The target is an N-acetyltransferase domain-containing protein from the PVC group of bacteria, and the binder is a 68-residue miniprotein.

Target sequence: MKVLIKEELTSEEEVALLSLFEESFGCKMSSVTFLRSVVSVIWVEHDEVGLCGAALVERQVNQNYLSKFAVMPMVRGDGVAKLMWETLCDTHASFFWRARAGNPFSAWYMRRSDGCERDDQWSVFWHGLASEDTGDVVAYARMRPRDFIS

Starting binder sequence: MSFVPKEVEVNGVTYEFFPLESPSDLFSYEDLKEAGATPISKIGDQVIFYAEDELWLQKDGNYYVKKR

Co-folded model of the target and the binder:
């Protein structure tokens, strides 16, 4: 396993990344416009298959938004997700993310967050943010369109 | 295009597809325990577990919640 931090992607890397997300989420993507906002990708390569995990960080509302975090099914349980999270925290002092209300991993997200705001649709979590910045990130996360066709 | 069933039935229990739609950490059996889930059974890629006071099925990389 090799972990890379990418600030720019080639066209081939973008295709591989979109394929990873569709396989990992079980859904087709409705939009790829989020790629224009990406400032950092934590990229995990498997020696035999190539890209097997990725975390995408966008710059939104003057904060780091963790918009996608995916691991290929074939390598789940191999510690890739944990390694990616540790690398994310080492690379970015602060970031926020959202999850659907009722997401089965809510406790995991809570343990890794400094705070959370919930409504009927979304739970918004953050790490490393100053308290005065949380209002803007919560508003953004609640209003951000879905990237997938459901 | 991959087909993802809207519903899956296991041992007389029906589960509905739950699209995650956010940072997805698609977890192993051990990672489900760390997430606060209570795994009940595991057969290949199929795991039945409790989380967030609901019964869940993980199958083929997808998550399904028990239909009420």
């Amino acid at each position: 396993m090799k972990v890379l931090i990418k600030e720019e992607l080639t066209s081939e890397e973008e295709v591989a990344l979109l394929s990873l997300f569709e396989e990992s989420f079980g859904c087709k993507m409705s939009s790829v416009t989020f790629l224009r906002s990406v400032v950092s990708v934590i990229w995990v390569e498997h020696d035999e298959v190539g890209l097997c995990g990725a975390a995408l960080v966008e710059r939104q509302v003057n904060q780091n938004y963790l918009s996608k975090f995916a691991v290929m099914p074939m390598v789940r349980g191999d510690g890739v997700a944990k390694l990616m999270w540790e690398t994310l925290c080492d690379t970015h002092a602060s970031f926020f993310w959202r999850a659907r209300a009722g997401n089965p991993f809510s406790a995991w997200y809570m343990r890794r967050s400094d705070g959370c705001e919930r409504d009927d649709q979304w739970s918004v979590f953050w790490h490393g943010l100053a308290s005065e910045d949380t209002g803007d990130v919560v508003a953004y996360a609640r209003m951000r369109p879905r990237d997938f066709i459901s | 295009m991959s087909f993802v069933p809207k519903e899956v039935e296991v041992n007389g229990v029906t589960y509905e597809f739950f699209p995650l739609e956010s940072p997805s950490d698609l977890f192993s059996y051990e990672d489900l325990k760390e997430a606060g889930a209570t795994p009940i059974s595991k057969i290949g890629d199929q795991v039945i577990f409790y989380a967030e006071d609901e019964l869940w099925l993980q199958k083929d990389g997808n998550y399904y919640v028990k239909k009420r």

The target's site combines aromatic residues from helices (F25, W108, Y109) and strands (F69, W97) with loops bearing P104, F105 and the arginines R76 and R146. The starting binder met it with a long loop, roughly residues 18 to 27, while a helix and several strands lay against the target's P104 and F105. All structures and binding effects described here were predicted by computer, not measured in a laboratory.

## Mutant 1: D25F

D25F was predicted to stabilize the complex greatly. The binder's loop aspartate had touched only target F69, whereas phenylalanine also reached A81, W85, W108 and Y109. An aromatic ring probably suited this hydrophobic pocket much better than a charge, which is costly to bury. The mutant became the best design so far.

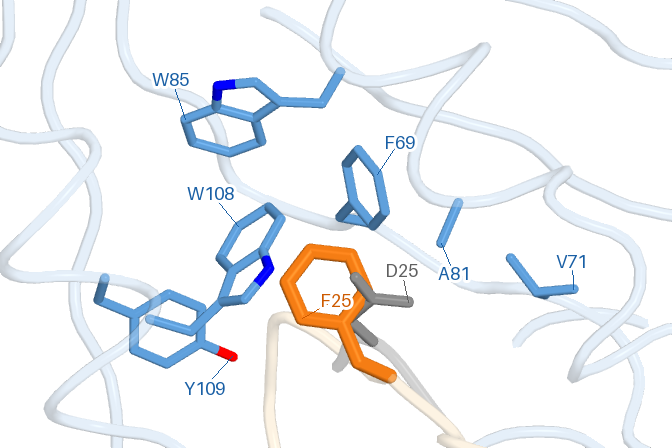
D25F with target F69, W85, W108 and Y109, showing the old side chain in gray, the new one in orange and the target's residues in blue. Each close-up shows one of several predicted models, with close polar atoms joined by dashes; the text counts only contacts that most of the models share.

## Mutant 2: F18W

With F18W, predicted binding was essentially unchanged. The loop phenylalanine had rested against target R100, G102 and N103, and tryptophan extended that contact to P104. There seemed to be room for a larger ring but no reward for it, and F18 stayed.

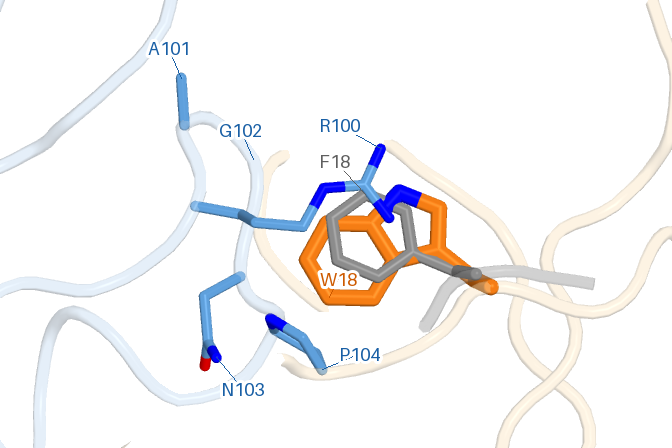
F18W beside the target stretch from R100 to P104.

## Mutant 3: F18L and E21A

F18L with E21A ranked far lower, and the mutant could not be placed reliably on the target. The pair removed the ring lying against target R100, G102 and N103, along with a loop glutamate that had formed a salt bridge to target R146. Either loss could have been responsible, and neither mutation was kept.

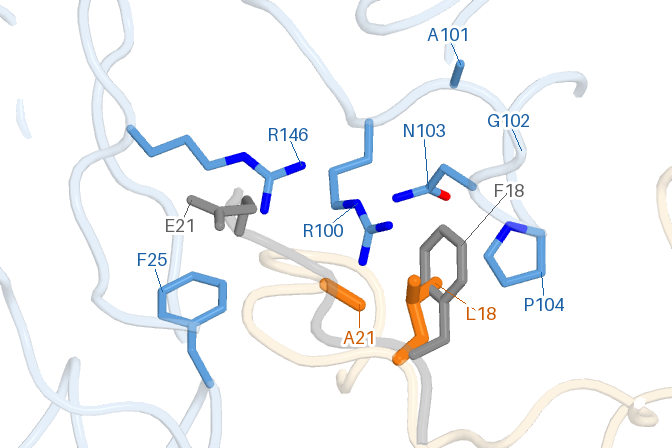
F18L and E21A laid onto the earlier design's pose, near target R100, N103 and R146.

## Mutant 4: P23L and L26F

Predicted binding was much stronger with P23L and L26F, both in the long loop. Leucine 23 kept proline's contacts with target F69, W97 and Y109 and added L66, though a backbone hydrogen bond to Y109 disappeared. Phenylalanine 26 lay against target R76, as leucine had, and binder S22 gained a backbone hydrogen bond with target F69.

Leucine may have filled the hydrophobic pocket better, and aromatic rings can stack well on arginine, but the two effects could not be separated. Both mutations were carried forward.

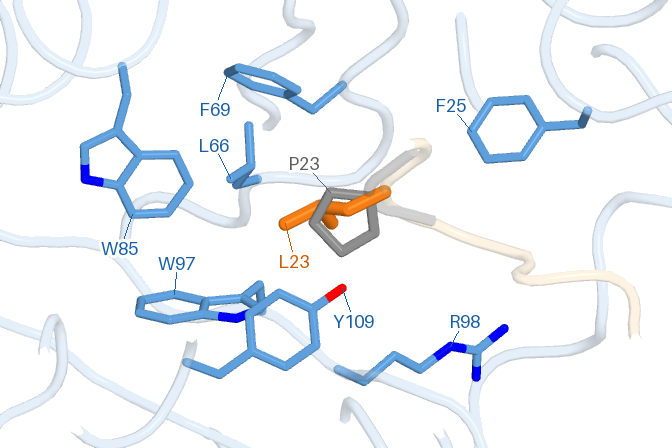
P23L among target L66, F69, W97 and Y109.

## Mutant 5: F27V

F27V ranked lower than the best design so far. The binder's loop phenylalanine had touched both F105 and W108 of the target, while valine reached only F105. A short side chain apparently could not span this aromatic patch, so F27 remained.

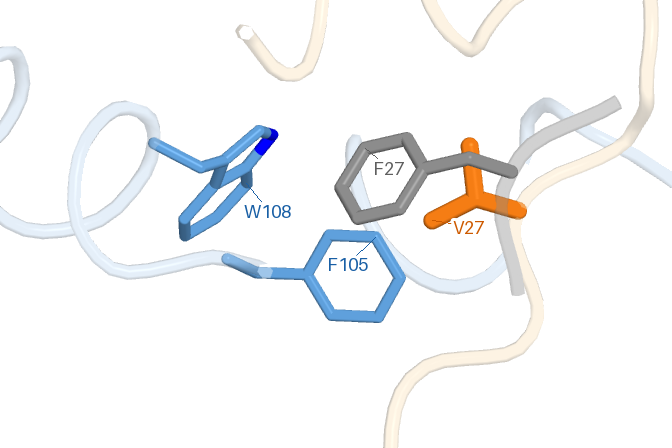
F27V next to target F105 and W108.

## Mutant 6: P19L

P19L was predicted to stabilize the complex. The loop proline had touched target C27 and made a backbone hydrogen bond to R100. Leucine preserved both and also reached target F25 and F148. That extra hydrophobic packing plausibly outweighed the contacts that binder F17 lost with target G26 and C27. This became the best design so far.

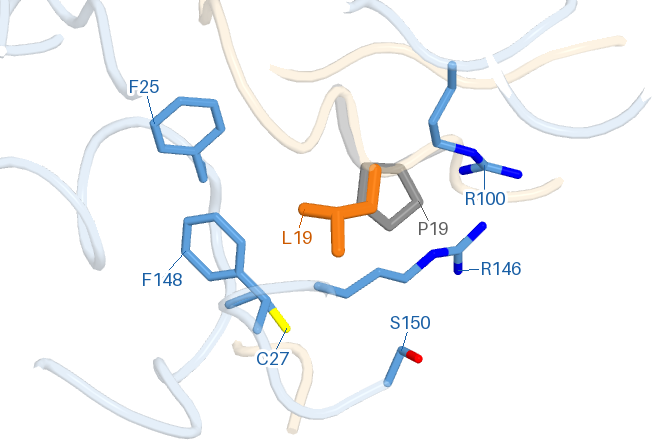
P19L with target F25, C27, R100 and F148.

## Mutant 7: F25K

Binder mutation F25K made predicted binding much weaker and was dropped. Lysine touched target A81 and W108 but gave up the ring's contacts with F69, W85 and Y109. Together with the original aspartate, this suggested that the pocket preferred a large nonpolar group to either charge.

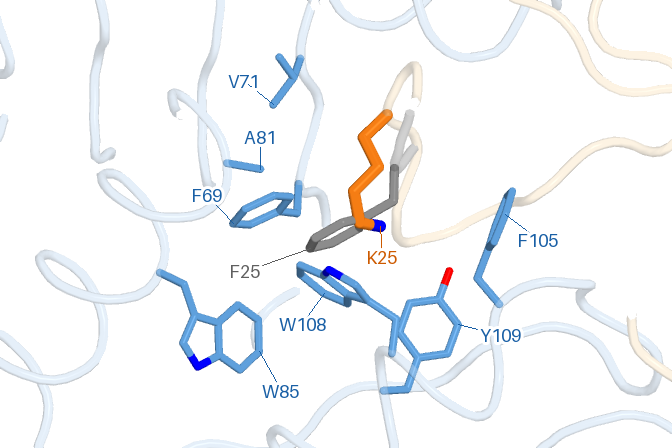
Binder F25K with target F69, A81, W85, W108 and Y109.

## Mutant 8: L20A

L20A was predicted to destabilize the complex sharply. The loop leucine had leaned on target F25, and alanine made no lasting contact with the target. The penalty was large for such a small footprint, so leucine may also have held the binder's loop in shape. It was retained.

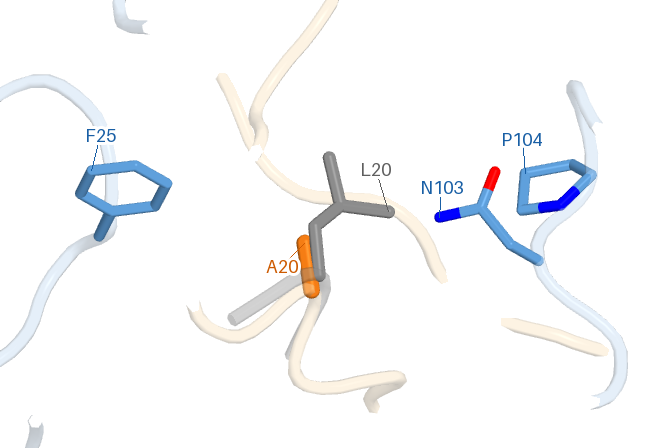
L20A near target F25, N103 and P104.

## Mutant 9: F17Y and E21K

The pairing of F17Y and E21K ranked far lower and was set aside. Binder F17, on a strand, had only grazed target F25 and G26, and tyrosine made no consistent contact. Lysine 21 lost glutamate's salt bridge to target R146 and its backbone hydrogen bond to K68, and put a positive charge near R100. The charge reversal looked the likelier cause, though this pair alone could not show it.

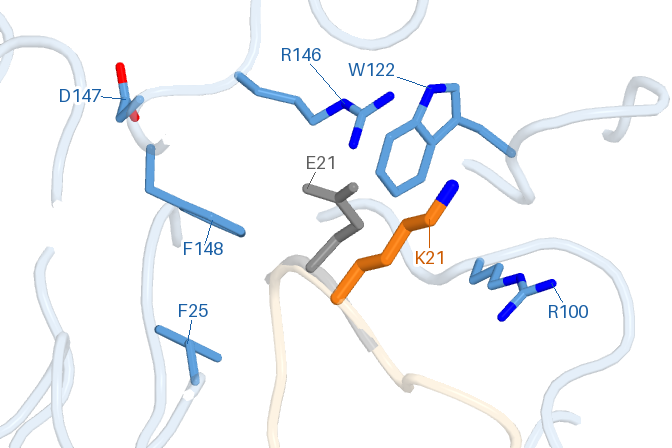
E21K with target R100, W122 and R146.

## Mutant 10: L23R and G61Q

L23R with G61Q ranked far lower, with no trustworthy model of the complex. Binder L23 had sat among target L66, F69, W97 and Y109, an unlikely home for a charged arginine. G61, in another binder loop, had made a backbone hydrogen bond to target R76 that may have relied on glycine's flexibility. Either change could have hurt, and both were discarded.

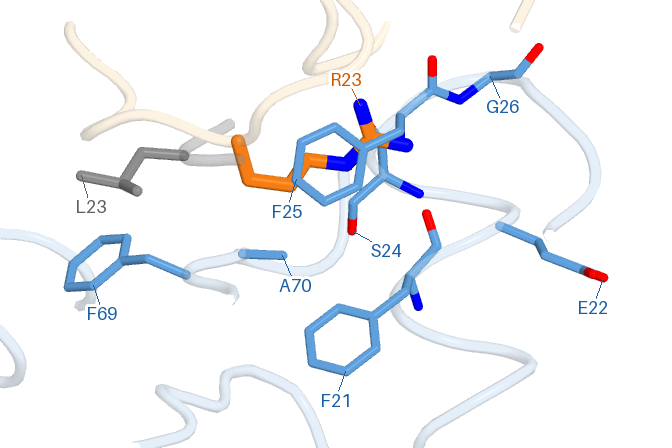
L23R laid onto the earlier design's pose, near target F25, F69 and A70.

## Mutant 11: F3L and E21F

F3L and E21F together also ranked far lower, leaving the binder's placement uncertain. Near the binder's N-terminus, F3 had lain against target E22, G26, C27 and K28, with a backbone hydrogen bond to G26. Leucine offered less surface there, and phenylalanine 21 could not form a salt bridge to target R146. Their separate effects were unknown, and neither was adopted.

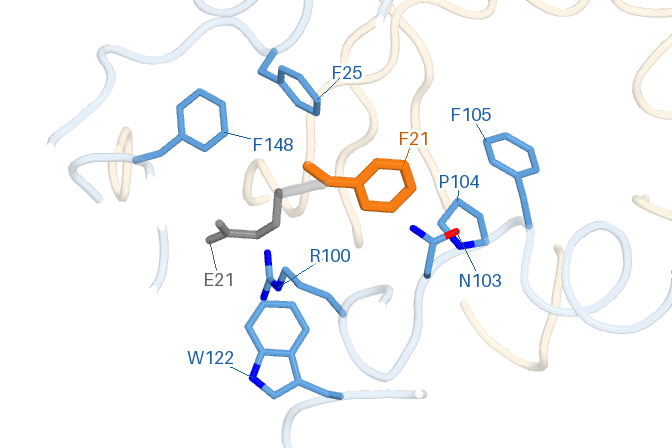
E21F laid onto the earlier design's pose, near target R100, W122 and F148.

## Mutant 12: E21K

On its own, E21K was predicted to destabilize the complex greatly. Lysine still touched target R100, W122 and R146, but the salt bridge gave way to like charges near both arginines, and the backbone hydrogen bond to K68 was lost. This change alone was thus enough for a large drop, and every mutant lacking the glutamate had fared badly, consistent with a need for negative charge here. E21 stayed.

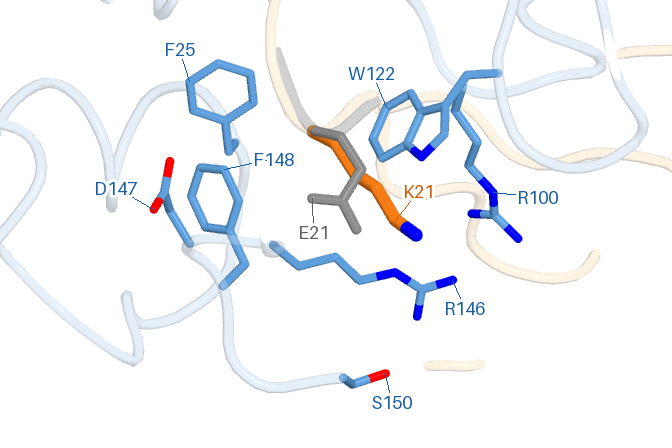
E21K with target R100, W122, R146 and F148.

## Mutant 13: S24F

Binder mutation S24F left the ranking about the same and was not carried forward. Phenylalanine lost the loop serine's hydrogen bonds to target R76 and the backbone of target S24, but packed against R76 and kept the backbone pairing with F69. The new packing may have offset the lost polar contacts.

Binder M1 and F3 also lost backbone hydrogen bonds to target K28 and G26, as in mutants 7, 8, 9 and 12, so that loss alone was unlikely to explain those drops.

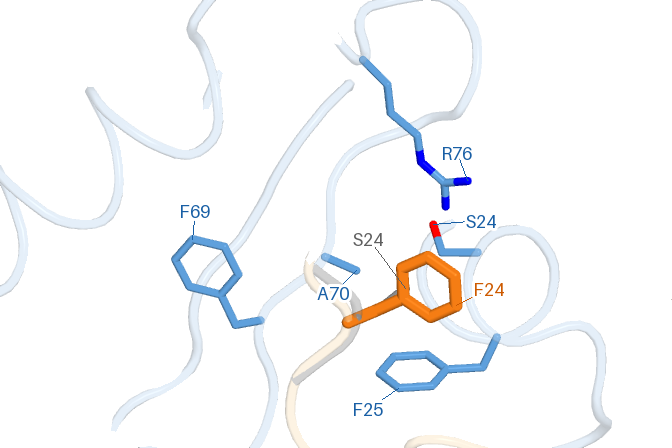
Binder S24F with target S24, F25, F69, A70 and R76.

## Mutant 14: F3Y and Y63L

Predicted binding was much weaker with F3Y and Y63L, and both were dropped. Tyrosine 3 held none of phenylalanine's contacts with target E22, G26, C27 and K28. Leucine 63, on a binder strand, still touched target F105 and added P104, while binder F18 lost target G102 and N103. These scattered changes suggested a shifted binder, without showing which mutation was responsible.

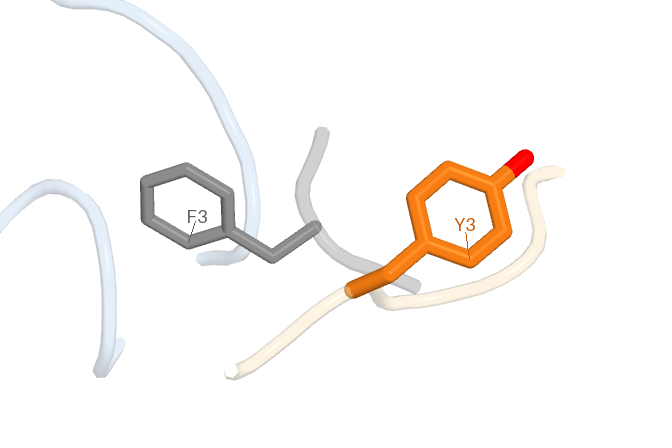
F3Y with the old binder laid onto the new pose, where no target residue is close enough to be drawn.

## Mutant 15: L20I

L20I ranked lower and was not kept. Isoleucine maintained leucine's contact with target F25 and added P104, while binder F3 lost its packing against target G26. These contacts did not clearly explain the drop. Taken with L20A, it suggested that both size and shape mattered, with branching next to the backbone perhaps straining the loop.

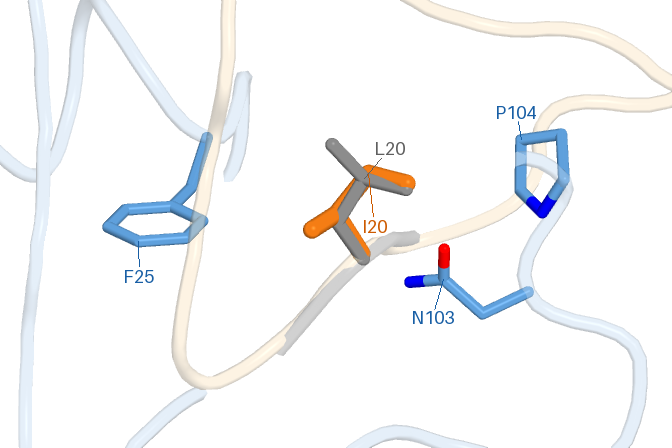
L20I near target F25, N103 and P104.

## Mutant 16: F49L

F49L was predicted to destabilize the complex. From a binder strand, phenylalanine had reached target P104 and F105, whereas leucine made no persistent contact. The ring probably supplied the reach and flat face needed to cover that loop, and F49 was retained.

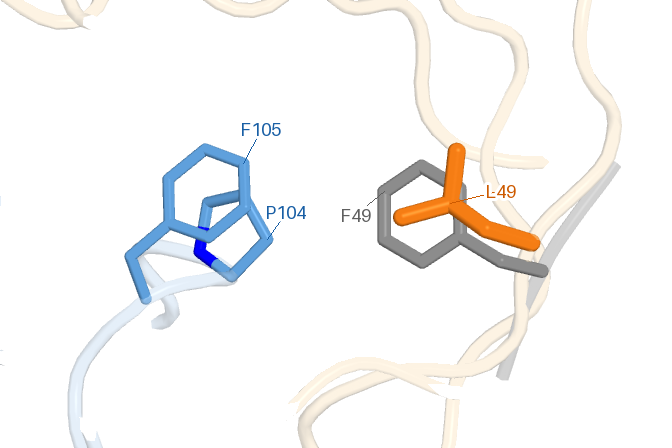
F49L beside target P104 and F105.

## What the target wants from a binder

The best design overall was mutant 6, carrying P19L, P23L, D25F and L26F. It ranked far higher than the starting binder, and its interface was modelled with confidence.

Final binder sequence: MSFVPKEVEVNGVTYEFFLLESLSFFFSYEDLKEAGATPISKIGDQVIFYAEDELWLQKDGNYYVKKR

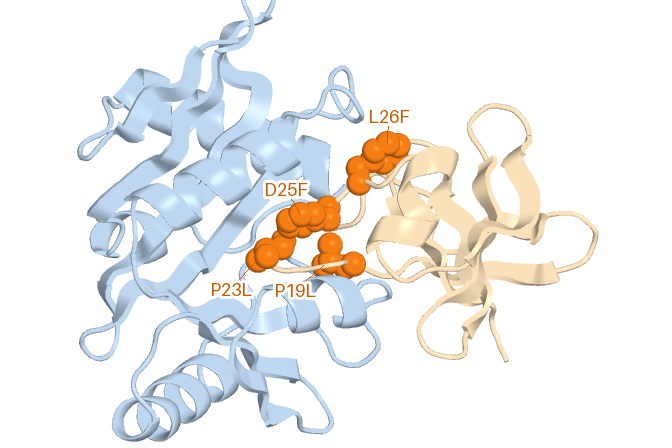
The whole final complex, with the target in pale blue, the binder in pale orange and the side chains that differ from the start as orange spheres.

The predictions favored a largely hydrophobic binder loop. That meant phenylalanine at 25 in the pocket of target F69, W85, W108 and Y109, leucine at 19 against target F25, C27 and F148, and leucine at 20 against target F25. Leucine at 23 and phenylalanine at 26 were favored as a pair. Amid this packing, the models preferred glutamate at 21, facing target R100 and R146.

Aromatic rings at binder positions 27 and 49 were favored for covering target P104, F105 and W108. Tryptophan at 18 and phenylalanine at 24 were tolerated without predicted gain, while the evidence for keeping binder F3, F17, G61 and Y63 came only from paired mutations.

The predictions argued against either charge at binder position 25, a positive charge at 21, smaller side chains at 20, 27 or 49, and even the modest change from leucine to isoleucine at 20.